Target, inositol monophosphatase from Sphingomonadaceae (possibly a single domain): MSKIHLVFGGRVKDPRGLDFEDLGQIDVVGFFADYKAAEKAWRGAAQRTVDDAEMKYVVVHLHKLLEPELG

Starting nanobody: QVQLQESGGGLVQAGGSLRLTCALSERGLYKYLLGWFRQPPGKEREFVASLYAKTDRIHYTDSVKGRFTISRDNAENTLYLQMNSLKTEDTAVYYCAALRITYRGGLVLTMYWGQGTQVTVSS

The predicted pose of the binder on its target:
Amino acid sequence: MSKIHLVFGGRVKDPRGLDFEDLGQIDVVGFFADYKAAEKAWRGAAQRTVDDAEMKYVVVHLHKLLEPELG
Amino acid sequence: QVQLQESGGGLVQAGGSLRLTCALSERGLYKYLLGWFRQPPGKEREFVASLYAKTDRIHYTDSVKGRFTISRDNAENTLYLQMNSLKTEDTAVYYCAALRITYRGGLVLTMYWGQGTQVTVSS
């Protein structure tokens, strides 16, 4: 699969992890083919929430999760 | 488990238009980050467009921006891709996809795929 990145975030119960408080309130930023575009989107989301320590955004490399293994 | 079924593919001349439809087997589009992907002949599957149904946030890959429009109809439980100004390089099998983000002792990402619909753009 060609590279694909997912950017999303939300409020977490513990800022040391990814235990999202309410999955119904997740802010999905989108899919991005280019890592630089994903990083820019992630930085923008993080900057918009910089004053809220419980908001966390992540970049997920979906292409690595979706690649078939030899079977 | 949600099932996805694409339709609307076919043969079209360059410059033409097609509208792809993706029907989801279960109600609740708002649960998903929805997307269209495509696999050109001899190439890997690549991202085309996405729509987060809860917020209507939309992204397109650069090569389709301004030509393709992703949309949805909650009442019909469907996702659409309007493809205008088609080019021969748009020839591919197009896949509908739905991403569910859930929590079960940790974050779980589950991606559901349709079977694909062929789009062929002739010169």
């Amino acid at each position: 699969m060609s590279k694909i990145h997912l950017v999303f975030g939300g409020r977490v119960k513990d800022p040391r992890g990814l235990d999202f408080e309410d999955l119904g309130q997740i802010d999905v930023v989108g899919f991005f083919a280019d890592y630089k575009a994903a990083e820019k989107a992630w930085r923008g989301a993080a900057q918009r929430t910089v004053d809220d320590a419980e908001m966390k955004y992540v970049v997920v490399h979906l292409h690595k999760l979706l690649e078939p293994e030899l079977g | 488990q949600v099932q996805l079924q694409e339709s609307g593919g076919g043969l079209v001349q360059a410059g033409g238009s097609l509208r792809l439809t993706c029907a989801l087997s279960e109600r609740g589009l708002y649960k998903y980050l929805l997307g269209w992907f495509r696999q050109p002949p001899g190439k890997e599957r690549e991202f085309v467009a996405s729509l987060y149904a809860k917020t209507d946030r939309i992204h397109y890959t650069d090569s389709v921006k301004g030509r393709f429009t992703i949309s949805r109809d909650n009442a019909e439980n469907t996702l659409y891709l309007q493809m205008n100004s088609l080019k021969t390089e748009d020839t591919a099998v197009y896949y509908c996809a739905a991403l569910r983000i859930t929590y079960r002792g940790g974050l779980v990402l589950t991606m559901y795929w349709g079977q694909g619909t062929q789009v062929t753009v002739s010169s």

The site was a largely hydrophobic face of the target, with strand residues Ile4, Leu6, Phe8, Val28, Phe31 and Val60 flanked by a helix carrying Leu66 and a loop around Phe20 and Leu23. The nanobody covered it with all three CDRs and part of its framework. Numbering is sequential along each chain, and all replacements were in the nanobody. Every structure and outcome here was computed, and none came from an experiment.

## Round 1: S50I

S50I replaced a CDR2 serine that lay against the target's Phe31. The variant was predicted to bind worse than the starting design. It had no reliable docked position, so contacts could not explain the result, though the branched side chain may have lacked room.

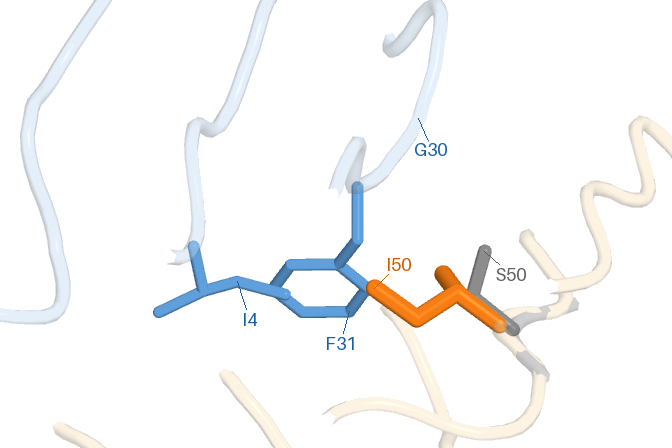
S50I overlaid on the earlier pose near target Ile4, Gly30 and Phe31, with the old side chain gray, the new one orange and target residues blue. The close-ups each come from a single predicted structure, whose polar contacts are dashed; only those that persist from model to model count as bonds in the text.

## Round 2: L107F

L107F changed a CDR3 leucine that touched the target's Phe8 and Phe20. It was predicted to be harmless, and the starting design remained the running best. Phenylalanine met the same two rings, suggesting that either hydrophobic side chain could cover them.

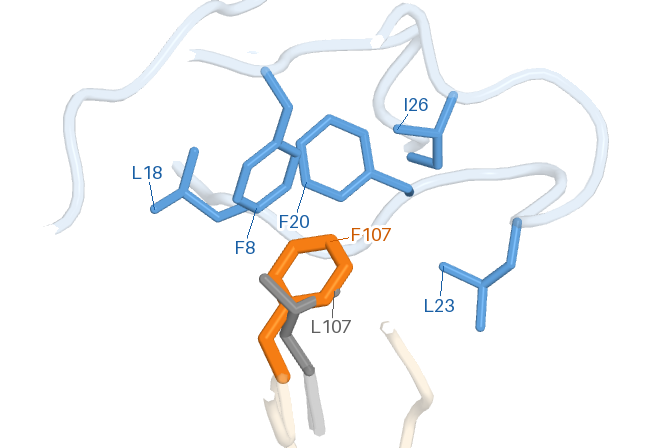
L107F with target Phe8, Leu18, Phe20, Leu23 and Ile26.

## Round 3: T102P

T102P replaced a CDR3 threonine that only grazed the target's Leu23. The modelled interaction got much stronger, and this variant became the running best.

The nanobody shifted, with Pro102 resting on the target's Leu18 and Phe20 and making a backbone-to-backbone hydrogen bond with Phe20. Nanobody Tyr30 reached target Leu23, and nanobody Leu33 reached target Leu6, while Arg57 gave up its salt bridge to target Asp27. Proline restricts the backbone and offers a compact nonpolar ring, so it probably held CDR3 in a shape that matched the target loop.

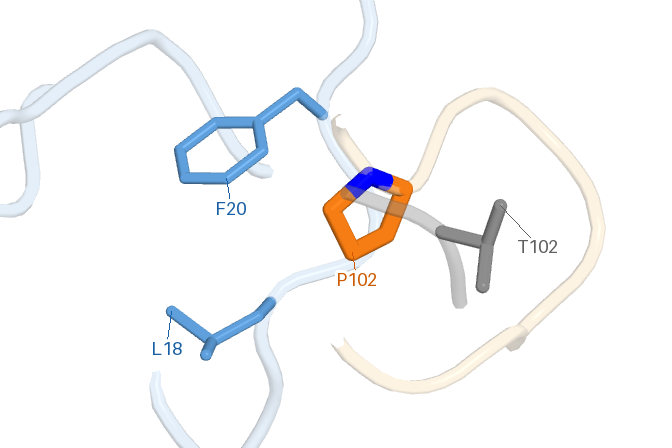
T102P beside target Leu18 and Phe20, with the old binder overlaid on the new pose.

## Round 4: P102M and M111W

P102M removed the proline from the target's Leu18 and Phe20, while M111W enlarged a CDR3 residue touching target Leu66. The pair was predicted to bind far worse.

In a shifted pose, Trp111 met the target's Phe31, Leu62 and Leu65, but Met102 held no lasting contact, and neighbouring Ile101 left target Phe20 and Leu23. Loosening of the loop was a plausible cause, although the two effects could not be separated.

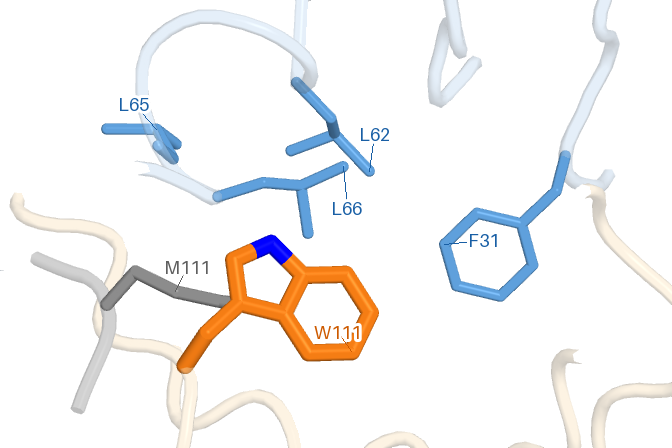
M111W with target Phe31, Leu62, Leu65 and Leu66.

## Round 5: T55E and L99I

T55E changed a CDR2 residue resting on the target's Gly24, and L99I a CDR3 residue that brushed target Leu6, Leu62 and Leu65. Together they were predicted to weaken binding.

Glu55 stayed on Gly24, Ile99 met target Phe31 and Leu62, and the Arg57 salt bridge returned. These contacts did not account for the loss. An unpaired charge or branching close to the backbone could have been responsible.

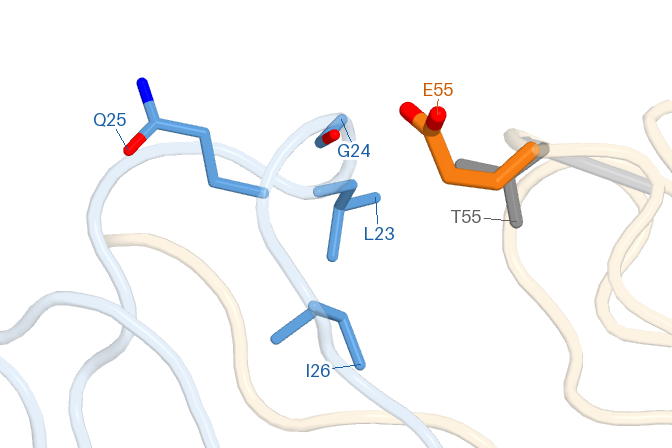
T55E with target Leu23, Gly24, Gln25 and Ile26.

## Round 6: L33F

L33F replaced the CDR1 leucine lying across the target's Leu6, Val28 and Phe31. It was predicted to be harmful.

The ring reached target Phe8 but left Phe31. Nanobody Phe37 also lost target Ile4, and His59 lost its hydrogen bond to target Val29. The extra bulk probably disturbed the fit along the strands.

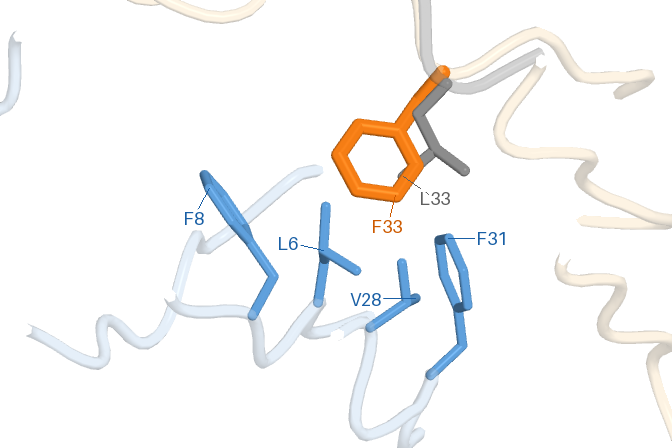
L33F with target Leu6, Phe8, Val28 and Phe31.

## Round 7: L33V

L33V shortened the same leucine over target Leu6, Val28 and Phe31. It was predicted to be tolerated, and the running best stood. Valine only skimmed Val28 and Phe31, so filling this space fully appeared to matter less than avoiding overcrowding.

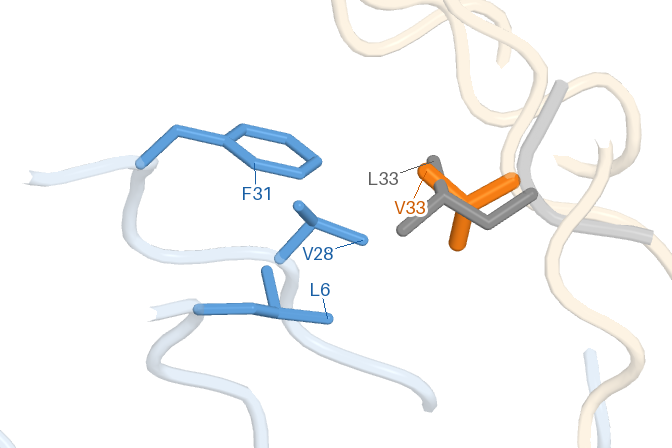
L33V with target Leu6, Val28 and Phe31.

## Round 8: S50T and G105S

S50T added a methyl group beside the target's Phe31, and G105S changed a CDR3 glycine whose backbone hydrogen-bonded to target Asp19. The combination was predicted to bind worse.

Both contacts survived, but nanobody His59 no longer leaned on target Val29. Crowding at position 50 would fit round 1, though losing glycine's flexibility could equally have mattered.

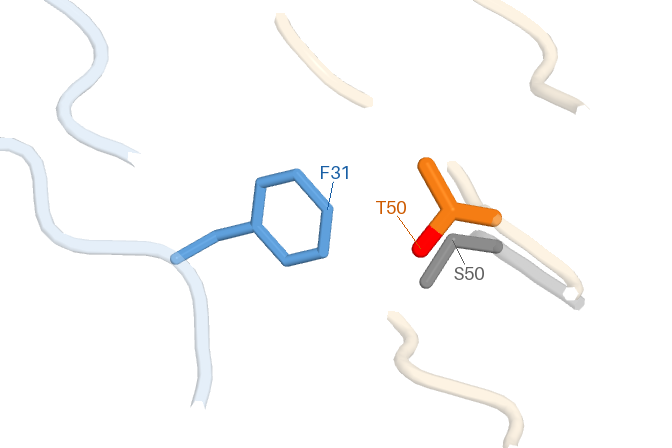
S50T beside target Phe31.

## Round 9: P102F

P102F put an aromatic side chain in place of the proline that held the target's Leu18 and Phe20. The modelled interaction got much weaker.

The pose moved, Phe102 only brushed target Leu23, and the backbone bond to Phe20 disappeared. Since this was a single replacement, it indicated that hydrophobicity alone could not substitute for proline's shape.

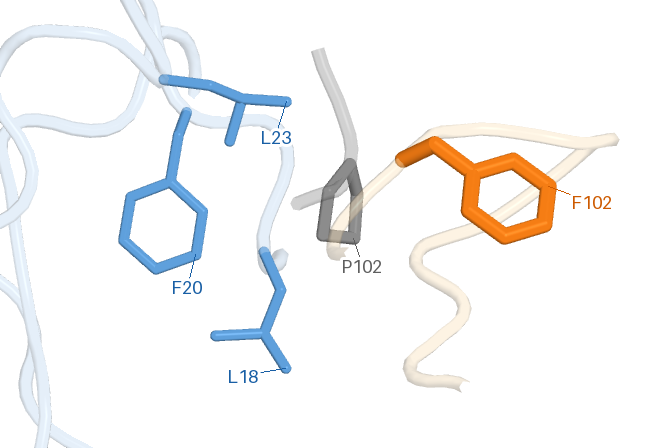
P102F with target Leu18, Phe20 and Leu23.

## Round 10: G106Y

G106Y replaced another CDR3 glycine with a backbone hydrogen bond to the target's Asp19. It was predicted to be very damaging.

Tyr106 lost that bond and made only glancing contact with target Leu23. As the nanobody shifted, its Tyr30 and Tyr52 lost their holds on Leu23. The turn probably needed glycine's small size or its wider range of backbone angles.

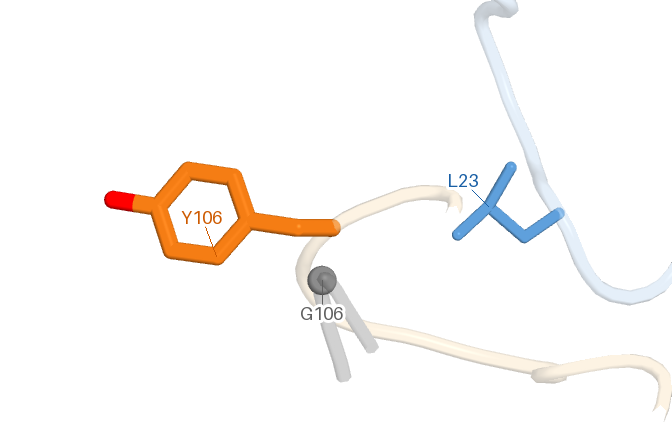
G106Y near target Leu23, with the old binder overlaid on the new pose.

## Round 11: T55S

T55S trimmed the CDR2 threonine resting on the target's Gly24. Predicted binding was essentially unchanged, and the replacement was not kept. Serine made no persistent contact, suggesting that the touch on Gly24 contributed little.

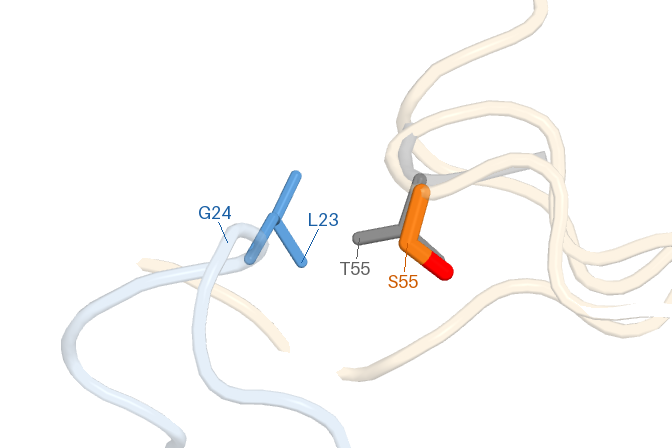
T55S with target Leu23 and Gly24.

## Round 12: Y30W and Y52F

Y30W enlarged a CDR1 residue on the target's Leu23. Y52F removed the hydroxyl from a CDR2 tyrosine that hydrogen-bonded to the Leu23 backbone and touched target Ile26 and Val28. The pair was predicted to be harmless, leaving the running best in place.

Trp30 stayed on Leu23, while Phe52 lost the bond but covered Leu23, Ile26 and Val28. Added nonpolar contact may have offset the missing bond.

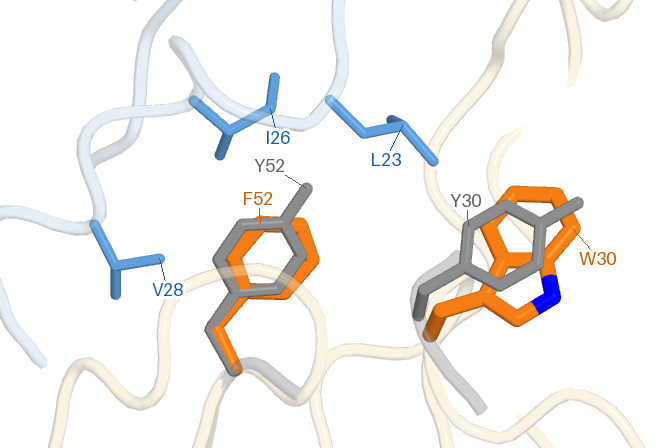
Y52F and Y30W with target Leu23, Ile26 and Val28.

## Round 13: Y52W and H59L

Y52W enlarged the tyrosine that met the target's Leu23 backbone, Ile26 and Val28. H59L replaced a CDR2 histidine that lay along target Val28 to Gly30 and hydrogen-bonded to the Val28 and Val29 backbone. The pair was predicted to strengthen binding, and both joined Pro102 in the running best.

Trp52 covered Leu23, Ile26 and Val28 while keeping the bond to Leu23, as an indole NH allows. Leu59 gave up the histidine's bonds and settled on target Phe31. Nanobody Phe37 also reached Phe31, and Met111 gained target Leu62 and Leu65. Broader hydrophobic burial was the likely benefit, but neither replacement could be credited alone.

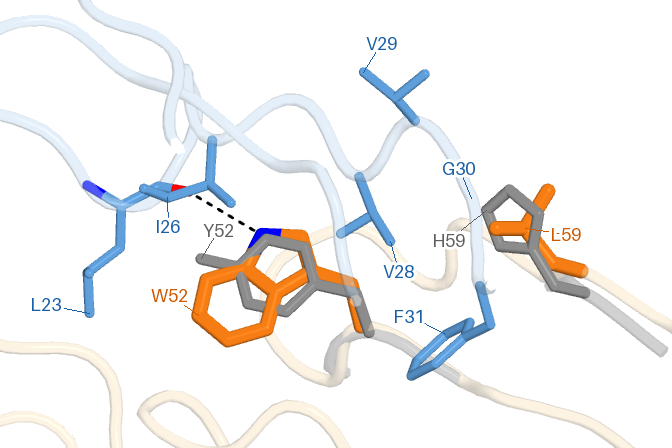
H59L and Y52W with target Leu23, Ile26 and Val28 to Phe31.

## Round 14: L99I and P102W

L99I again changed the leucine lightly touching target Leu6, Leu62 and Leu65, while P102W replaced the proline on target Leu18 and Phe20. The variant was predicted to bind worse.

Ile99 met target Phe31 and Leu62, but in the altered pose Trp102 merely grazed target Leu23, and Trp52 lost its hold on that residue. This resembled round 9, although the isoleucine may have contributed.

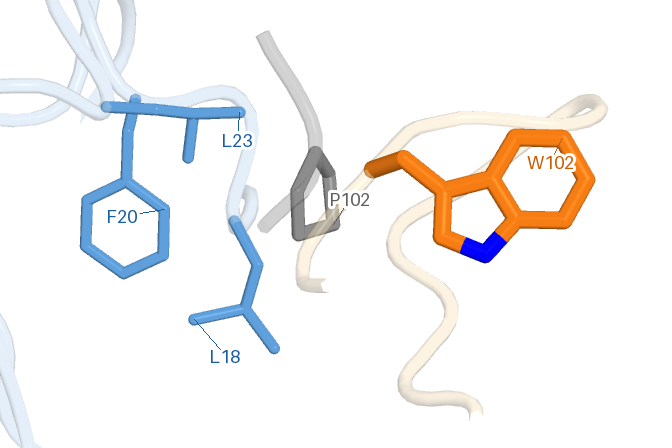
P102W with target Leu18, Phe20 and Leu23.

## Round 15: P102G

P102G removed the side chain that sat on the target's Leu18 and Phe20. It was predicted to weaken binding sharply.

Gly102 had no stable contact, and Ile101 left target Phe20 and Ile26, although Tyr103 gained a hydrogen bond to the Phe20 backbone. With both small and large residues faring poorly, proline's constrained ring looked more important than size.

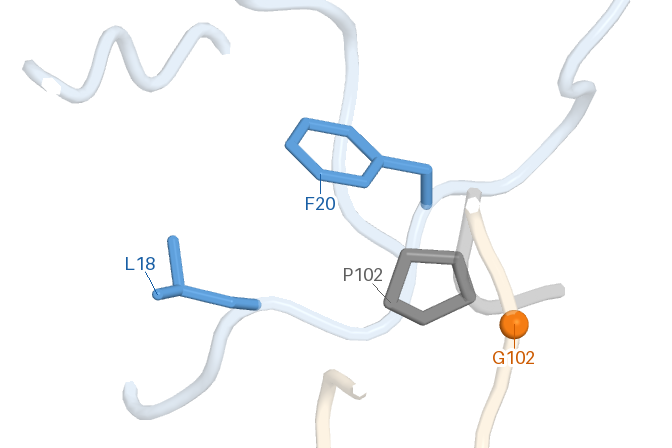
P102G with target Leu18 and Phe20.

## Round 16: L59V and P102H

L59V shortened the leucine on the target's Phe31, and P102H put a polar ring in place of the proline on target Leu18 and Phe20. Together they were predicted to be harmful.

The nanobody moved, Val59 met target Phe32 instead, and His102 scarcely reached target Leu23. Trp52 also lost its hydrogen bond to Leu23. Removing the proline could explain this, leaving valine's own effect uncertain.

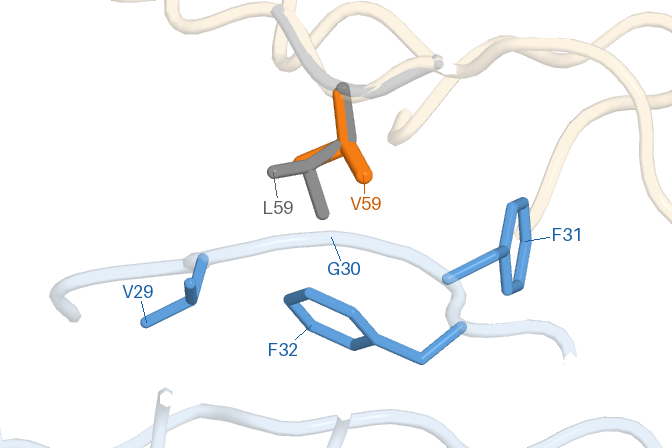
L59V near target Val29 to Phe32, with the old binder overlaid on the new pose.

## Round 17: L33R

L33R introduced a charge where leucine touched the target's Leu6, Val28 and Phe31. The variant was predicted to bind much worse. No dependable pose emerged, but a long, charged side chain was probably costly to bury among these nonpolar residues.

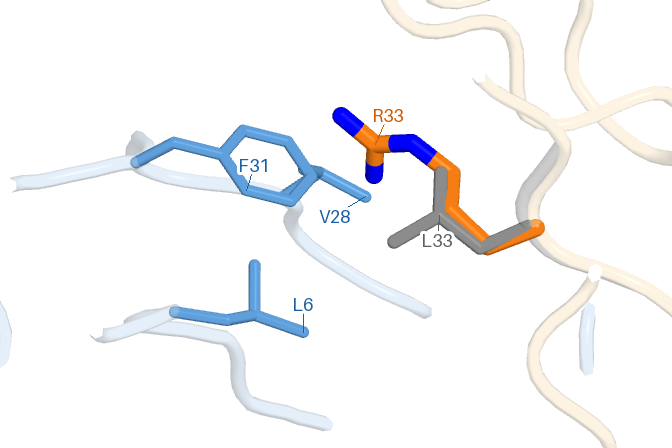
L33R overlaid on the earlier pose with target Leu6, Val28 and Phe31.

## Round 18: R57L and P102D

R57L replaced a CDR2 arginine that by then only skimmed the target's Val28, and P102D placed an acid at the contact with target Leu18 and Phe20. The modelled interaction got far weaker.

Leu57 settled on Val28, but Asp102 found no steady partner, Ile101 left target Phe20, and Leu59 left target Phe31. Loss of the proline was again the likelier cause, though it was not isolated here.

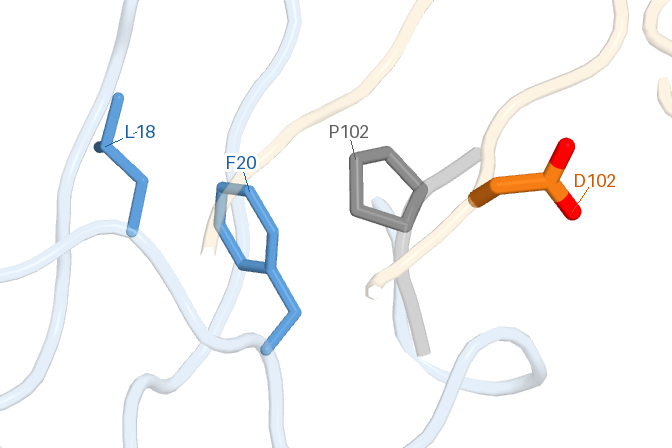
P102D with target Leu18 and Phe20.

## Round 19: S50L

S50L enlarged the serine next to the target's Phe31. It was predicted to be highly damaging.

Leu50 still touched Phe31, but nanobody Leu33 lost target Val28, and Phe37 traded target Ile4 and Phe31 for Leu66. As with the other enlargements at this position, the added volume may have displaced neighbouring contacts.

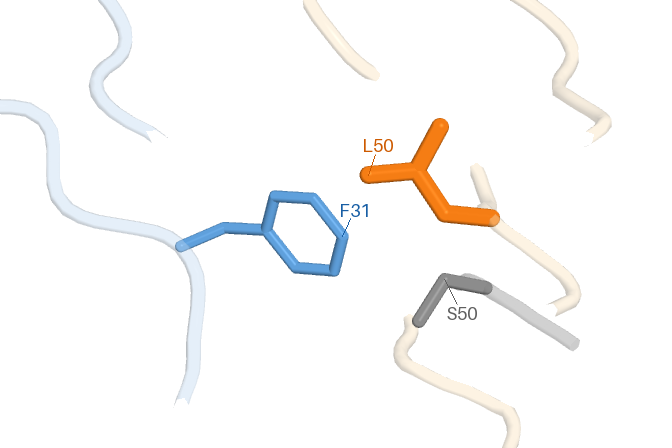
S50L beside target Phe31.

## The resulting design

The best design overall came from round 13 and carried Y52W, H59L and T102P. It was predicted to bind far better than the start, with moderate confidence in the modelled interface.

Final sequence: QVQLQESGGGLVQAGGSLRLTCALSERGLYKYLLGWFRQPPGKEREFVASLWAKTDRILYTDSVKGRFTISRDNAENTLYLQMNSLKTEDTAVYYCAALRIPYRGGLVLTMYWGQGTQVTVSS

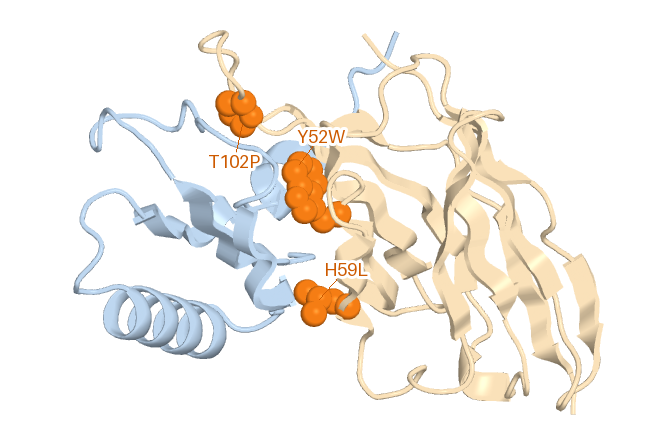
The final complex, with the target pale blue, the nanobody pale orange and side chains that differ from the start as orange spheres.

## What the target wants

The predictions favored a close fit to the target's loop from Leu18 to Leu23. Proline at nanobody position 102 mattered most, pairing with the Phe20 backbone while Ile101 covered target Phe8, Phe20, Leu23 and Ile26. Every variant without it ranked below its proline-bearing parent. Glycine was favored over tyrosine at 106, and less certainly over serine at 105.

Over the target's strands, the predictions favored moderate aliphatic size at nanobody position 33 and a small serine at 50. Trp52 and Leu59 were favored as a pair, the first covering target Leu23, Ile26 and Val28, the second joining Phe37 and Phe47 around target Phe31. Nanobody Met111 and Trp113 covered the target helix, while positions 55 and 107 accepted conservative changes.

The changes to avoid were added bulk at 33, 50 or 106, charge at 33, and loss of Pro102. The salt bridge from nanobody Arg57 to target Asp27 appeared dispensable, since it returned in several designs predicted to bind worse.